# Side-chain swaps in a minibinder against a DUF4859 protein

The target is a DUF4859 domain-containing protein from Prevotellaceae.

Target sequence: MIADVRRAVAVASYVMVTNRVASSVFDFTNGGYHPMSVSHTGNFLSVYDYQRSNYLSGYLPNLFDYSTASYVNMMMSGNTINGFDYHTATYFSVTVNAGNVTIFDYQMAQYYMYSVN

Starting binder: NKKLSPAERARQIRQTERQLQRAHNYILGQYAKYKARKAANGGKAKKKDEERFARIRKRTIANMAKLDARLARLKQ

In silico complex, binder last:
């Protein structure tokens, strides 16, 4: 996943698992806060990244990333999400523990950590 | 939003949320048309089709950002 998409996926994962709203995400890779806006109505989820002016939104489990014009599939089971990024044709997995989100990105073969607020 | 009753505020929130969903459904419809034209052209998008979809994407993002700002105000 592109770093911008991965941050939006972290926020989407948090909202899916916790059913809470979010207004920012801290990315431990760059040490920065990224303001976000979230809408969650029934099965529709929308994540807006103010810094990039881009959306990740759609009807779960199929989200559309506006910057890459590609789908992101996100299948939740408990506090985990198994996903597929159609832009890179690679899998990812997410674990959500309260405000802490960990993503394993199979494209990068790395763990990425986030704190969602 | 101080001038709105709780019922009026809730109605405007729901209406704005529906407008966001309509904007999303619109861009997915345009994406499907773009994909179909690309497939009909041997898997290569014509430059004018790429530019048209890019303009639609930019306008849709701007519209949705305004709707999100309105939701933030209504939910305060």
């Amino acid at each position: 996943m592109i770093a911008d998409v991965r941050r939006a996926v972290a926020v989407a994962s948090y909202v899916m698992v916790t059913n809470r709203v979010a207004s920012s995400v801290f990315d431990f890779t760059n040490g920065g806060y990224h303001p976000m806006s979230v809408s969650h109505t029934g099965n529709f989820l929308s994540v807006y990244d103010y810094q990039r002016s881009n959306y990740l939104s759609g009807y779960l489990p199929n989200l559309f990333d506006y910057s890459t014009a590609s789908y992101v599939n996100m299948m939740m089971s408990g506090n985990t999400i198994n996903g597929f990024d159609y832009h890179t044709a690679t899998y990812f997995s997410v674990t959500v523990n309260a405000g802490n989100v960990t993503i394993f990105d199979y494209q990068m073969a790395q763990y990425y950590m986030y704190s969602v607020n | 939003n101080k001038k709105l009753s709780p019922a009026e505020r809730a109605r405007q929130i729901r209406q704005t949320e529906r407008q966001l969903q309509r904007a999303h459904n619109y861009i997915l419809g345009q994406y499907a048309k773009y994909k179909a034209r690309k497939a009909a052209n041997g898997g290569k998008a014509k430059k004018k089709d790429e530019e048209r979809f890019a303009r639609i994407r930019k306008r849709t993002i701007a519209n949705m950002a305004k709707l999100d700002a309105r939701l933030a105000r209504l939910k305060q």

All structures and binding outcomes here are a computer model's predictions, not measurements.

## Candidate 1: H24Q + M64F

Binder H24 sits on helix 1 and M64 on helix 2. The starting design has no reliable placement on the target, so neither has known partners. The swaps are expected to hurt binding. The placement stays uncertain, leaving no contacts to explain why.

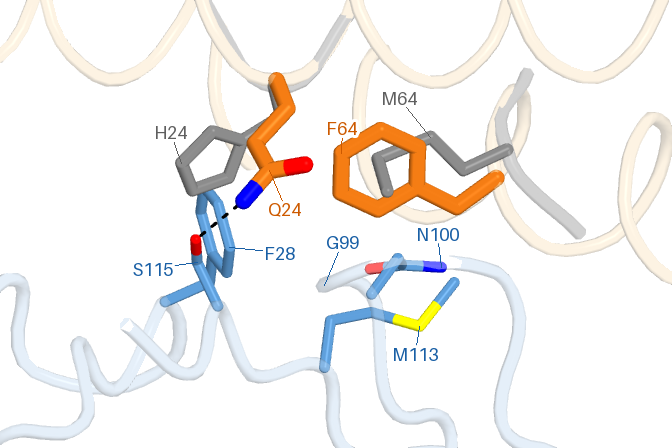
H24Q + M64F, with old side chains in gray, new ones in orange, and target F28, G99, N100, M113 and S115 in blue. In every panel, a dashed line is a polar contact in that particular model; the text goes by what most predictions agree on, which may be fewer bonds.

## Candidate 2: H24D + D68N

Again from the unplaced start, helix 1 gains an acid and helix 2 loses one. This is predicted to diminish binding. There is still no dependable complex to interpret, and the start remains the working design.

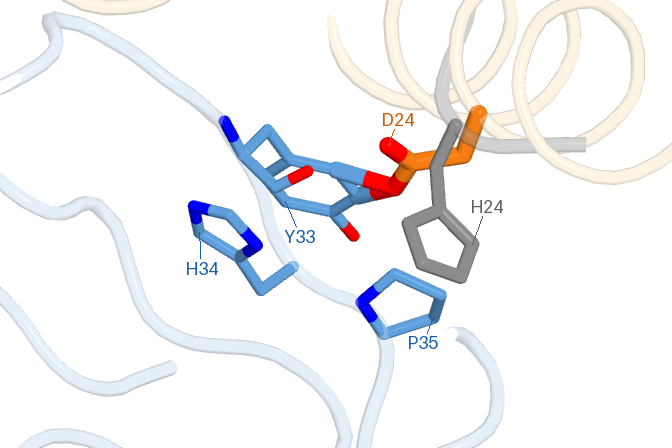
H24D with target Y33, H34 and P35.

## Candidate 3: Q21M + L28V

Binder Q21 and L28 lie on helix 1, with no assignable contacts. The pair is predicted to boost binding greatly and becomes the working design.

The binder now docks convincingly, with M21 against target T41, F44 and Y59, and V28 against target F64. Flexible, nonpolar methionine plausibly suits the aromatic patch better than glutamine, and compact valine may fit more easily than leucine. Their contributions cannot be separated.

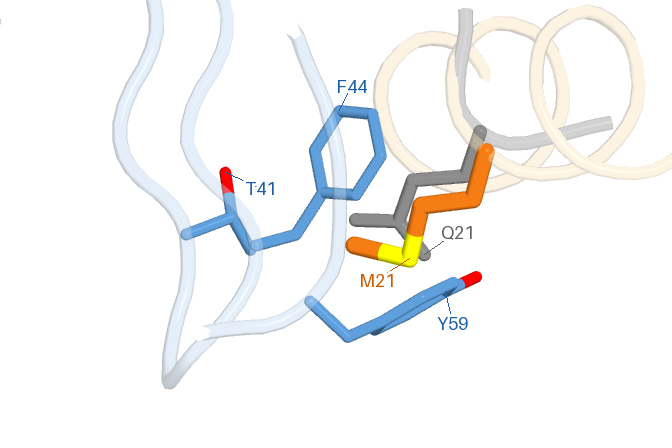
Q21M with target T41, F44 and Y59.

## Candidate 4: L20F + I61H

Binder L20 on helix 1 touches target F44, while I61 on helix 2 rests on target Y55 and Y66. The swaps are expected to hurt badly and are dropped. The docking becomes uncertain, perhaps because phenylalanine crowds the interface or polar histidine replaces isoleucine's packing poorly.

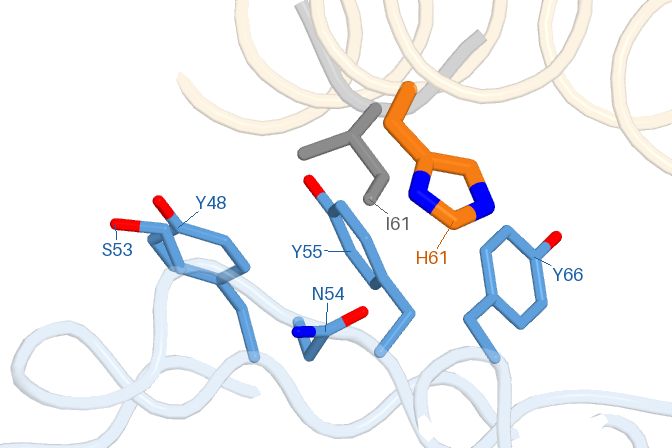
I61H with target Y48, Y55 and Y66.

## Candidate 5: M64R + A65R

Binder M64 and A65 both form backbone hydrogen bonds with target Y55, and M64 also leans on target Y55 and Y66. The arginines are expected to help, and both carry forward.

R64 keeps those contacts and adds hydrogen bonds to target S46, S57 and Y66. R65 lies against target Y48 and Y55, likely covering rings that alanine cannot reach. These gains apparently outweigh binder L20 losing target F44 and D68 losing target S39.

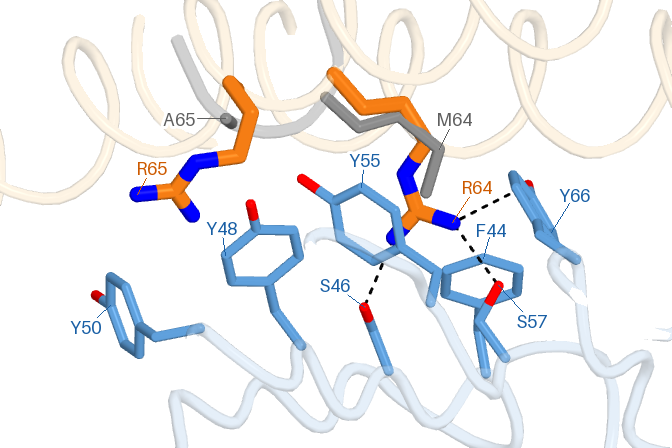
M64R + A65R with target S46, Y48, Y55, S57 and Y66.

## Candidate 6: L20K + N25D

Binder L20 now lacks a steady partner, while N25, also on helix 1, touches and hydrogen-bonds to target Y59. A boost in binding is predicted, so both swaps join the working design.

K20 hydrogen-bonds to target S39, and D25 preserves the contacts with target Y59. Lysine may be putting an idle position to use, though aspartate could also be a better acceptor for the tyrosine hydroxyl.

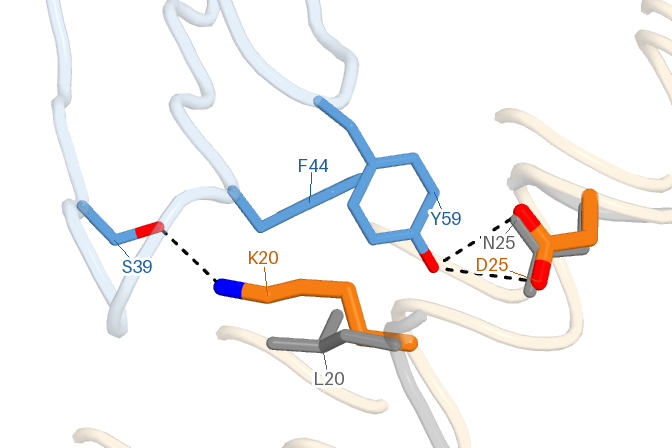
L20K + N25D with target S39, F44 and Y59.

## Candidate 7: H24E + R57K

Binder H24 nestles against target F44, S57, G58 and Y59 and hydrogen-bonds to target S57 and Y66. On helix 2, R57 grazes target Y66 and S67. The pair is expected to hurt and is set aside.

E24 keeps the hydrogen bonds but trades packing on target Y59 for Y66. K57 bonds to the backbone of target Y66, and binder F53 leaves target A69. Histidine's ring may suit these aromatic surroundings better than a carboxylate.

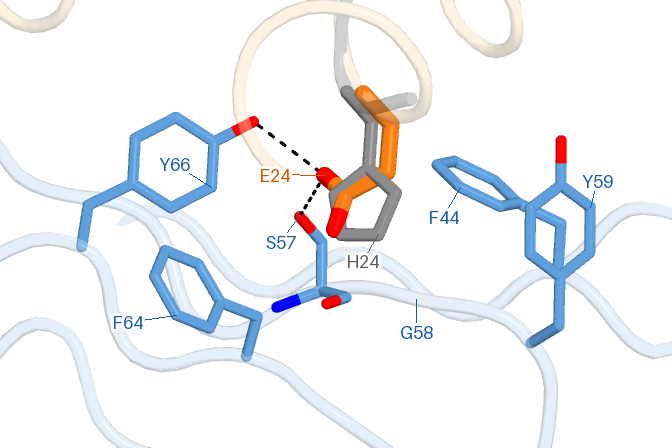
H24E with target F44, S57, G58, Y59 and Y66.

## Candidate 8: R57E + D68N

Binder R57 only brushes target Y66 and S67, and D68 now hydrogen-bonds to target Y55. These swaps are predicted to diminish binding sharply and are not kept. No trustworthy placement remains. Charge reversal is a possible cause, but the light contacts of R57 do not explain so large a loss.

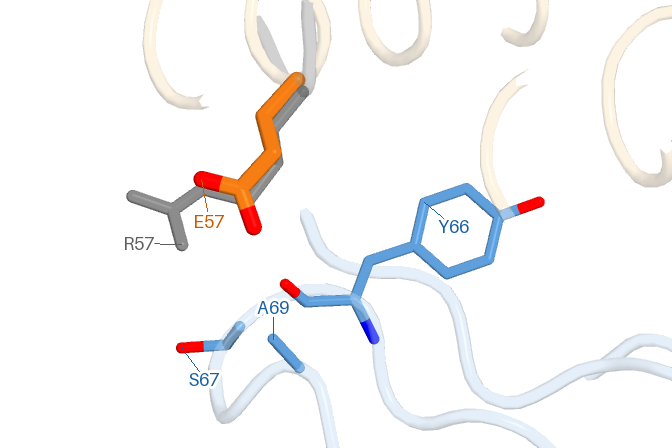
R57E with target Y66, S67 and A69.

## Candidate 9: I27K + R57D

Binder I27 on helix 1 presses against target Y66, which R57 skims. This candidate is expected to hurt severely, so the working design stands. The docking is again unresolved. Sharing this result with R57E makes an acid at binder position 57 suspect, although neither acid is tested alone.

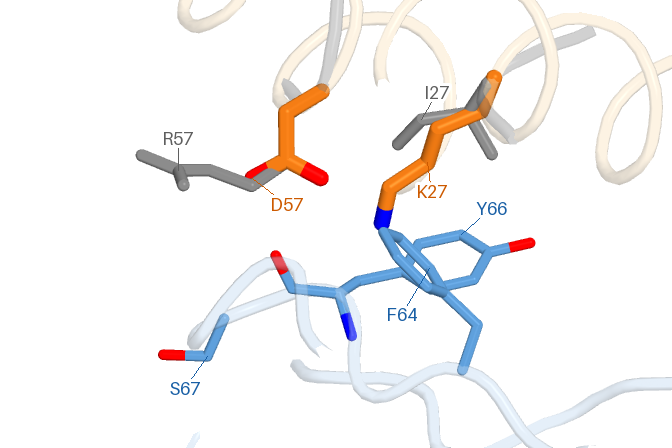
I27K + R57D with target F64, Y66 and S67.

## Candidate 10: M21E + R65G

Binder M21 contacts target T41, F44 and Y59, and R65 covers target Y48 and Y55. Diminished binding is predicted, and neither swap stays.

E21 gains a hydrogen bond to target Y59 but loses target T41. G65 retains only the backbone bond to target Y55. Lost packing is a likely cause, and glycine may also loosen the helix.

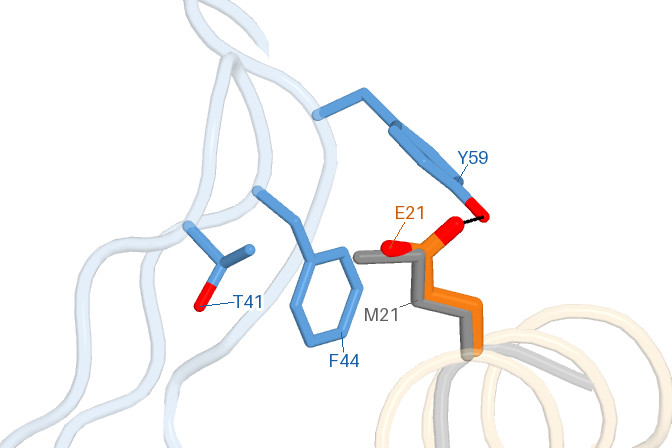
M21E with target T41, F44 and Y59.

## Candidate 11: V28F + R64V

Binder V28 meets target F64, while R64 engages target S46, Y55, S57 and Y66. The combination is expected to hurt greatly and is discarded. The binder has no clear placement. Phenylalanine may be too bulky here, or short, branched valine may serve helix 2 poorly.

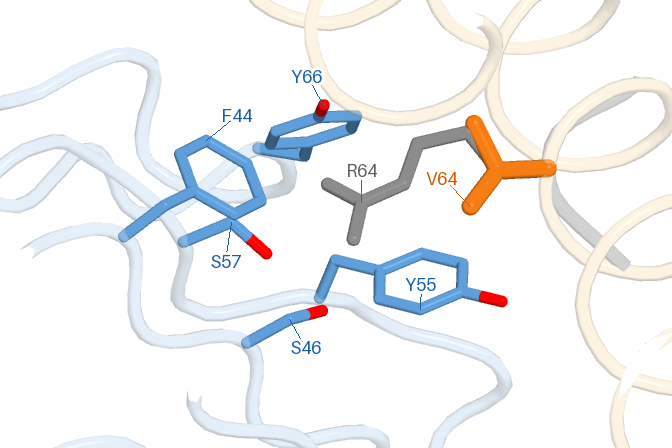
R64V with target S46, Y55, S57 and Y66.

## Candidate 12: D25N + R64Y

Binder D25, bonded to target Y59, reverts to asparagine, and tyrosine replaces R64 with its bonds to target S46, S57 and Y66. This is predicted to diminish binding and is not adopted.

N25 scarcely reaches target Y59. Y64 holds target Y55 and Y66 but loses the serines. Despite some gains elsewhere, binder H24 loses its hydrogen bonds and V28 its packing, suggesting a disturbed central fit.

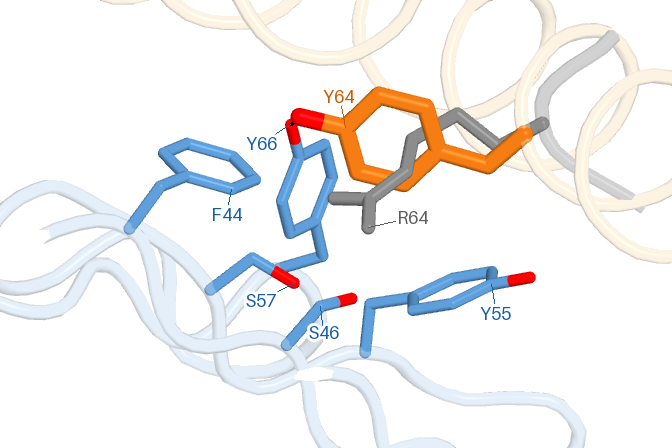
R64Y with target S46, Y55, S57 and Y66.

## Candidate 13: F53I + D68N

On helix 2, binder F53 touches target A69 and D68 bonds to target Y55. Predicted binding is essentially unchanged, and the working design stays.

I53 has no lasting contact, while N68 keeps the hydrogen bond. Position 68 seems not to need a charge, which points toward R57E as the main problem in candidate 8.

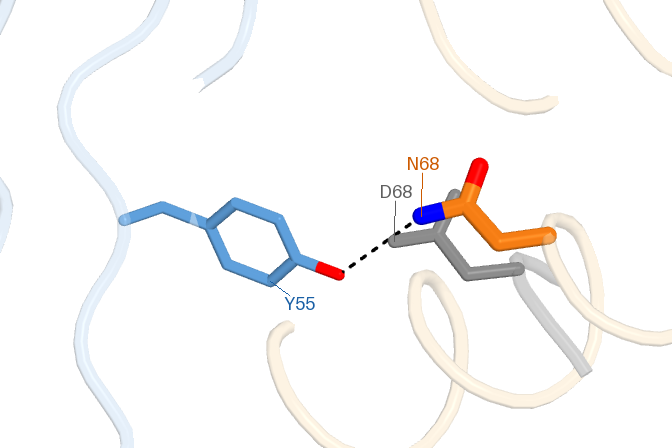
D68N with target Y55.

## Candidate 14: I27N + R64M

Binder I27 rests on target Y66, and R64 bonds to target S46, S57 and Y66 while lying against target Y55. The swaps are expected to help, and both enter the working design.

N27 still touches target Y66, while the restored M64 keeps only target Y55. Binder K20 picks up target S46, H24 settles against target Y66 but loses its bond to target S57, and F53 moves to target F64. The contacts give no clear explanation, but arginine's hydrogen bonds appear dispensable here.

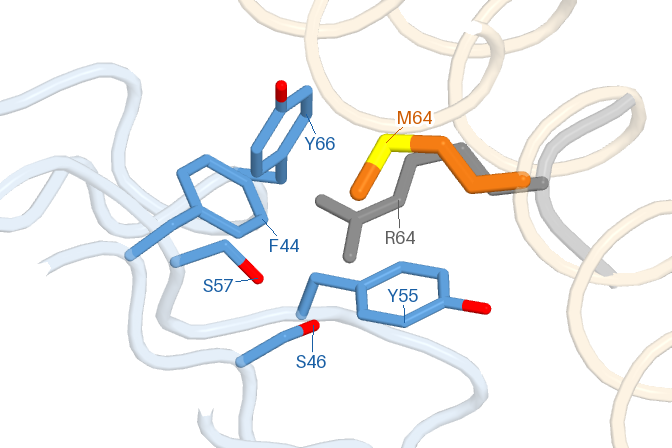
R64M with target S46, Y55, S57 and Y66.

## Candidate 15: F53L + R65P

Binder F53 now contacts target F64, and R65 spans target Y48 and Y55, with a backbone bond to the latter. The pair is predicted to diminish binding steeply and is dropped.

The binder shifts: L53 has no steady partner, P65 only grazes the tyrosines, and Y31 loses its bond to target A69 and its packing on target Y71. Proline, lacking a backbone NH, may well distort helix 2.

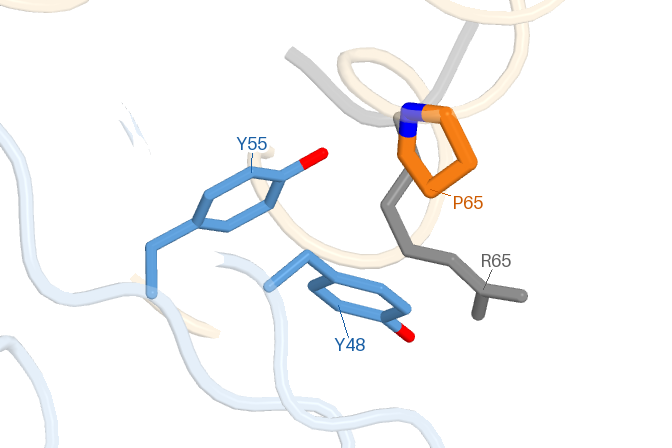
R65P with target Y48 and Y55.

## Candidate 16: D25E + Y31F

Binder D25 bonds to target Y59. Farther along helix 1, Y31 sits against target F64, A69 and Y71 and bonds to the backbone of that alanine. The expected effect is about neutral, so neither swap is kept.

E25 maintains the bond to target Y59, and F31 preserves the packing without the hydrogen bond. The ring probably matters more than its hydroxyl.

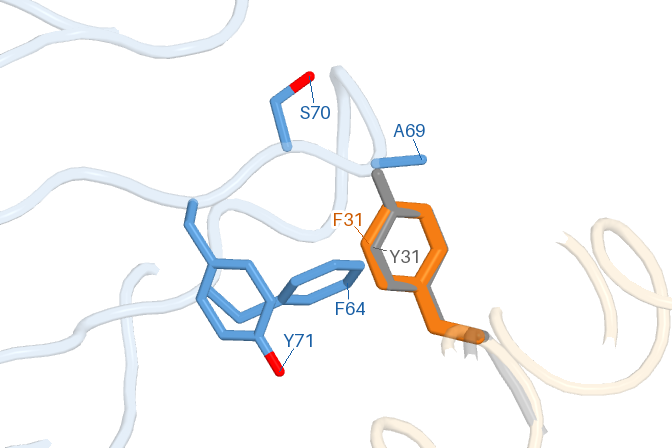
Y31F with target F64, A69, S70 and Y71.

## The resulting design

Candidate 14 is the best overall, with far better predicted binding than the start and a confidently modelled interface. It carries L20K + Q21M + N25D + I27N + L28V + A65R.

Final binder: NKKLSPAERARQIRQTERQKMRAHDYNVGQYAKYKARKAANGGKAKKKDEERFARIRKRTIANMRKLDARLARLKQ

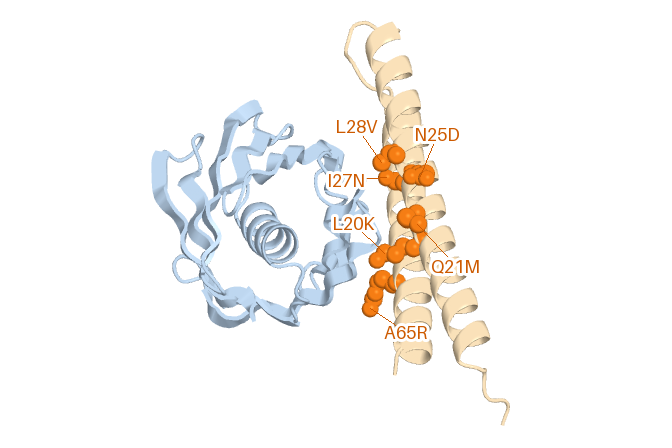
The whole final complex, with the target pale blue, the binder pale orange and side chains that differ from the start as orange spheres.

## What this target wants

The predictions favor covering the target's exposed aromatic strands and its loop residue Y66. On binder helix 1, that means flexible, nonpolar M21 and the H24 ring against target F44 and Y59, compact V28 against target F64, and an aromatic at position 31. On helix 2, they favor nonpolar I61 and M64 against target Y55, with long R65 extending to target Y48.

Polar binder residues complete the modelled interface: K20 for target S39 and S46, an acid at 25 for target Y59, and aspartate or asparagine at 68 for target Y55.

The predictions disfavor acids at binder positions 21, 24 and especially 57, and glycine or proline at 65. Phenylalanine at 20 or 28, lysine at 27, histidine at 61, and valine or an aromatic at 64 also look risky. Every swap comes paired with another, so each single-position preference remains an inference.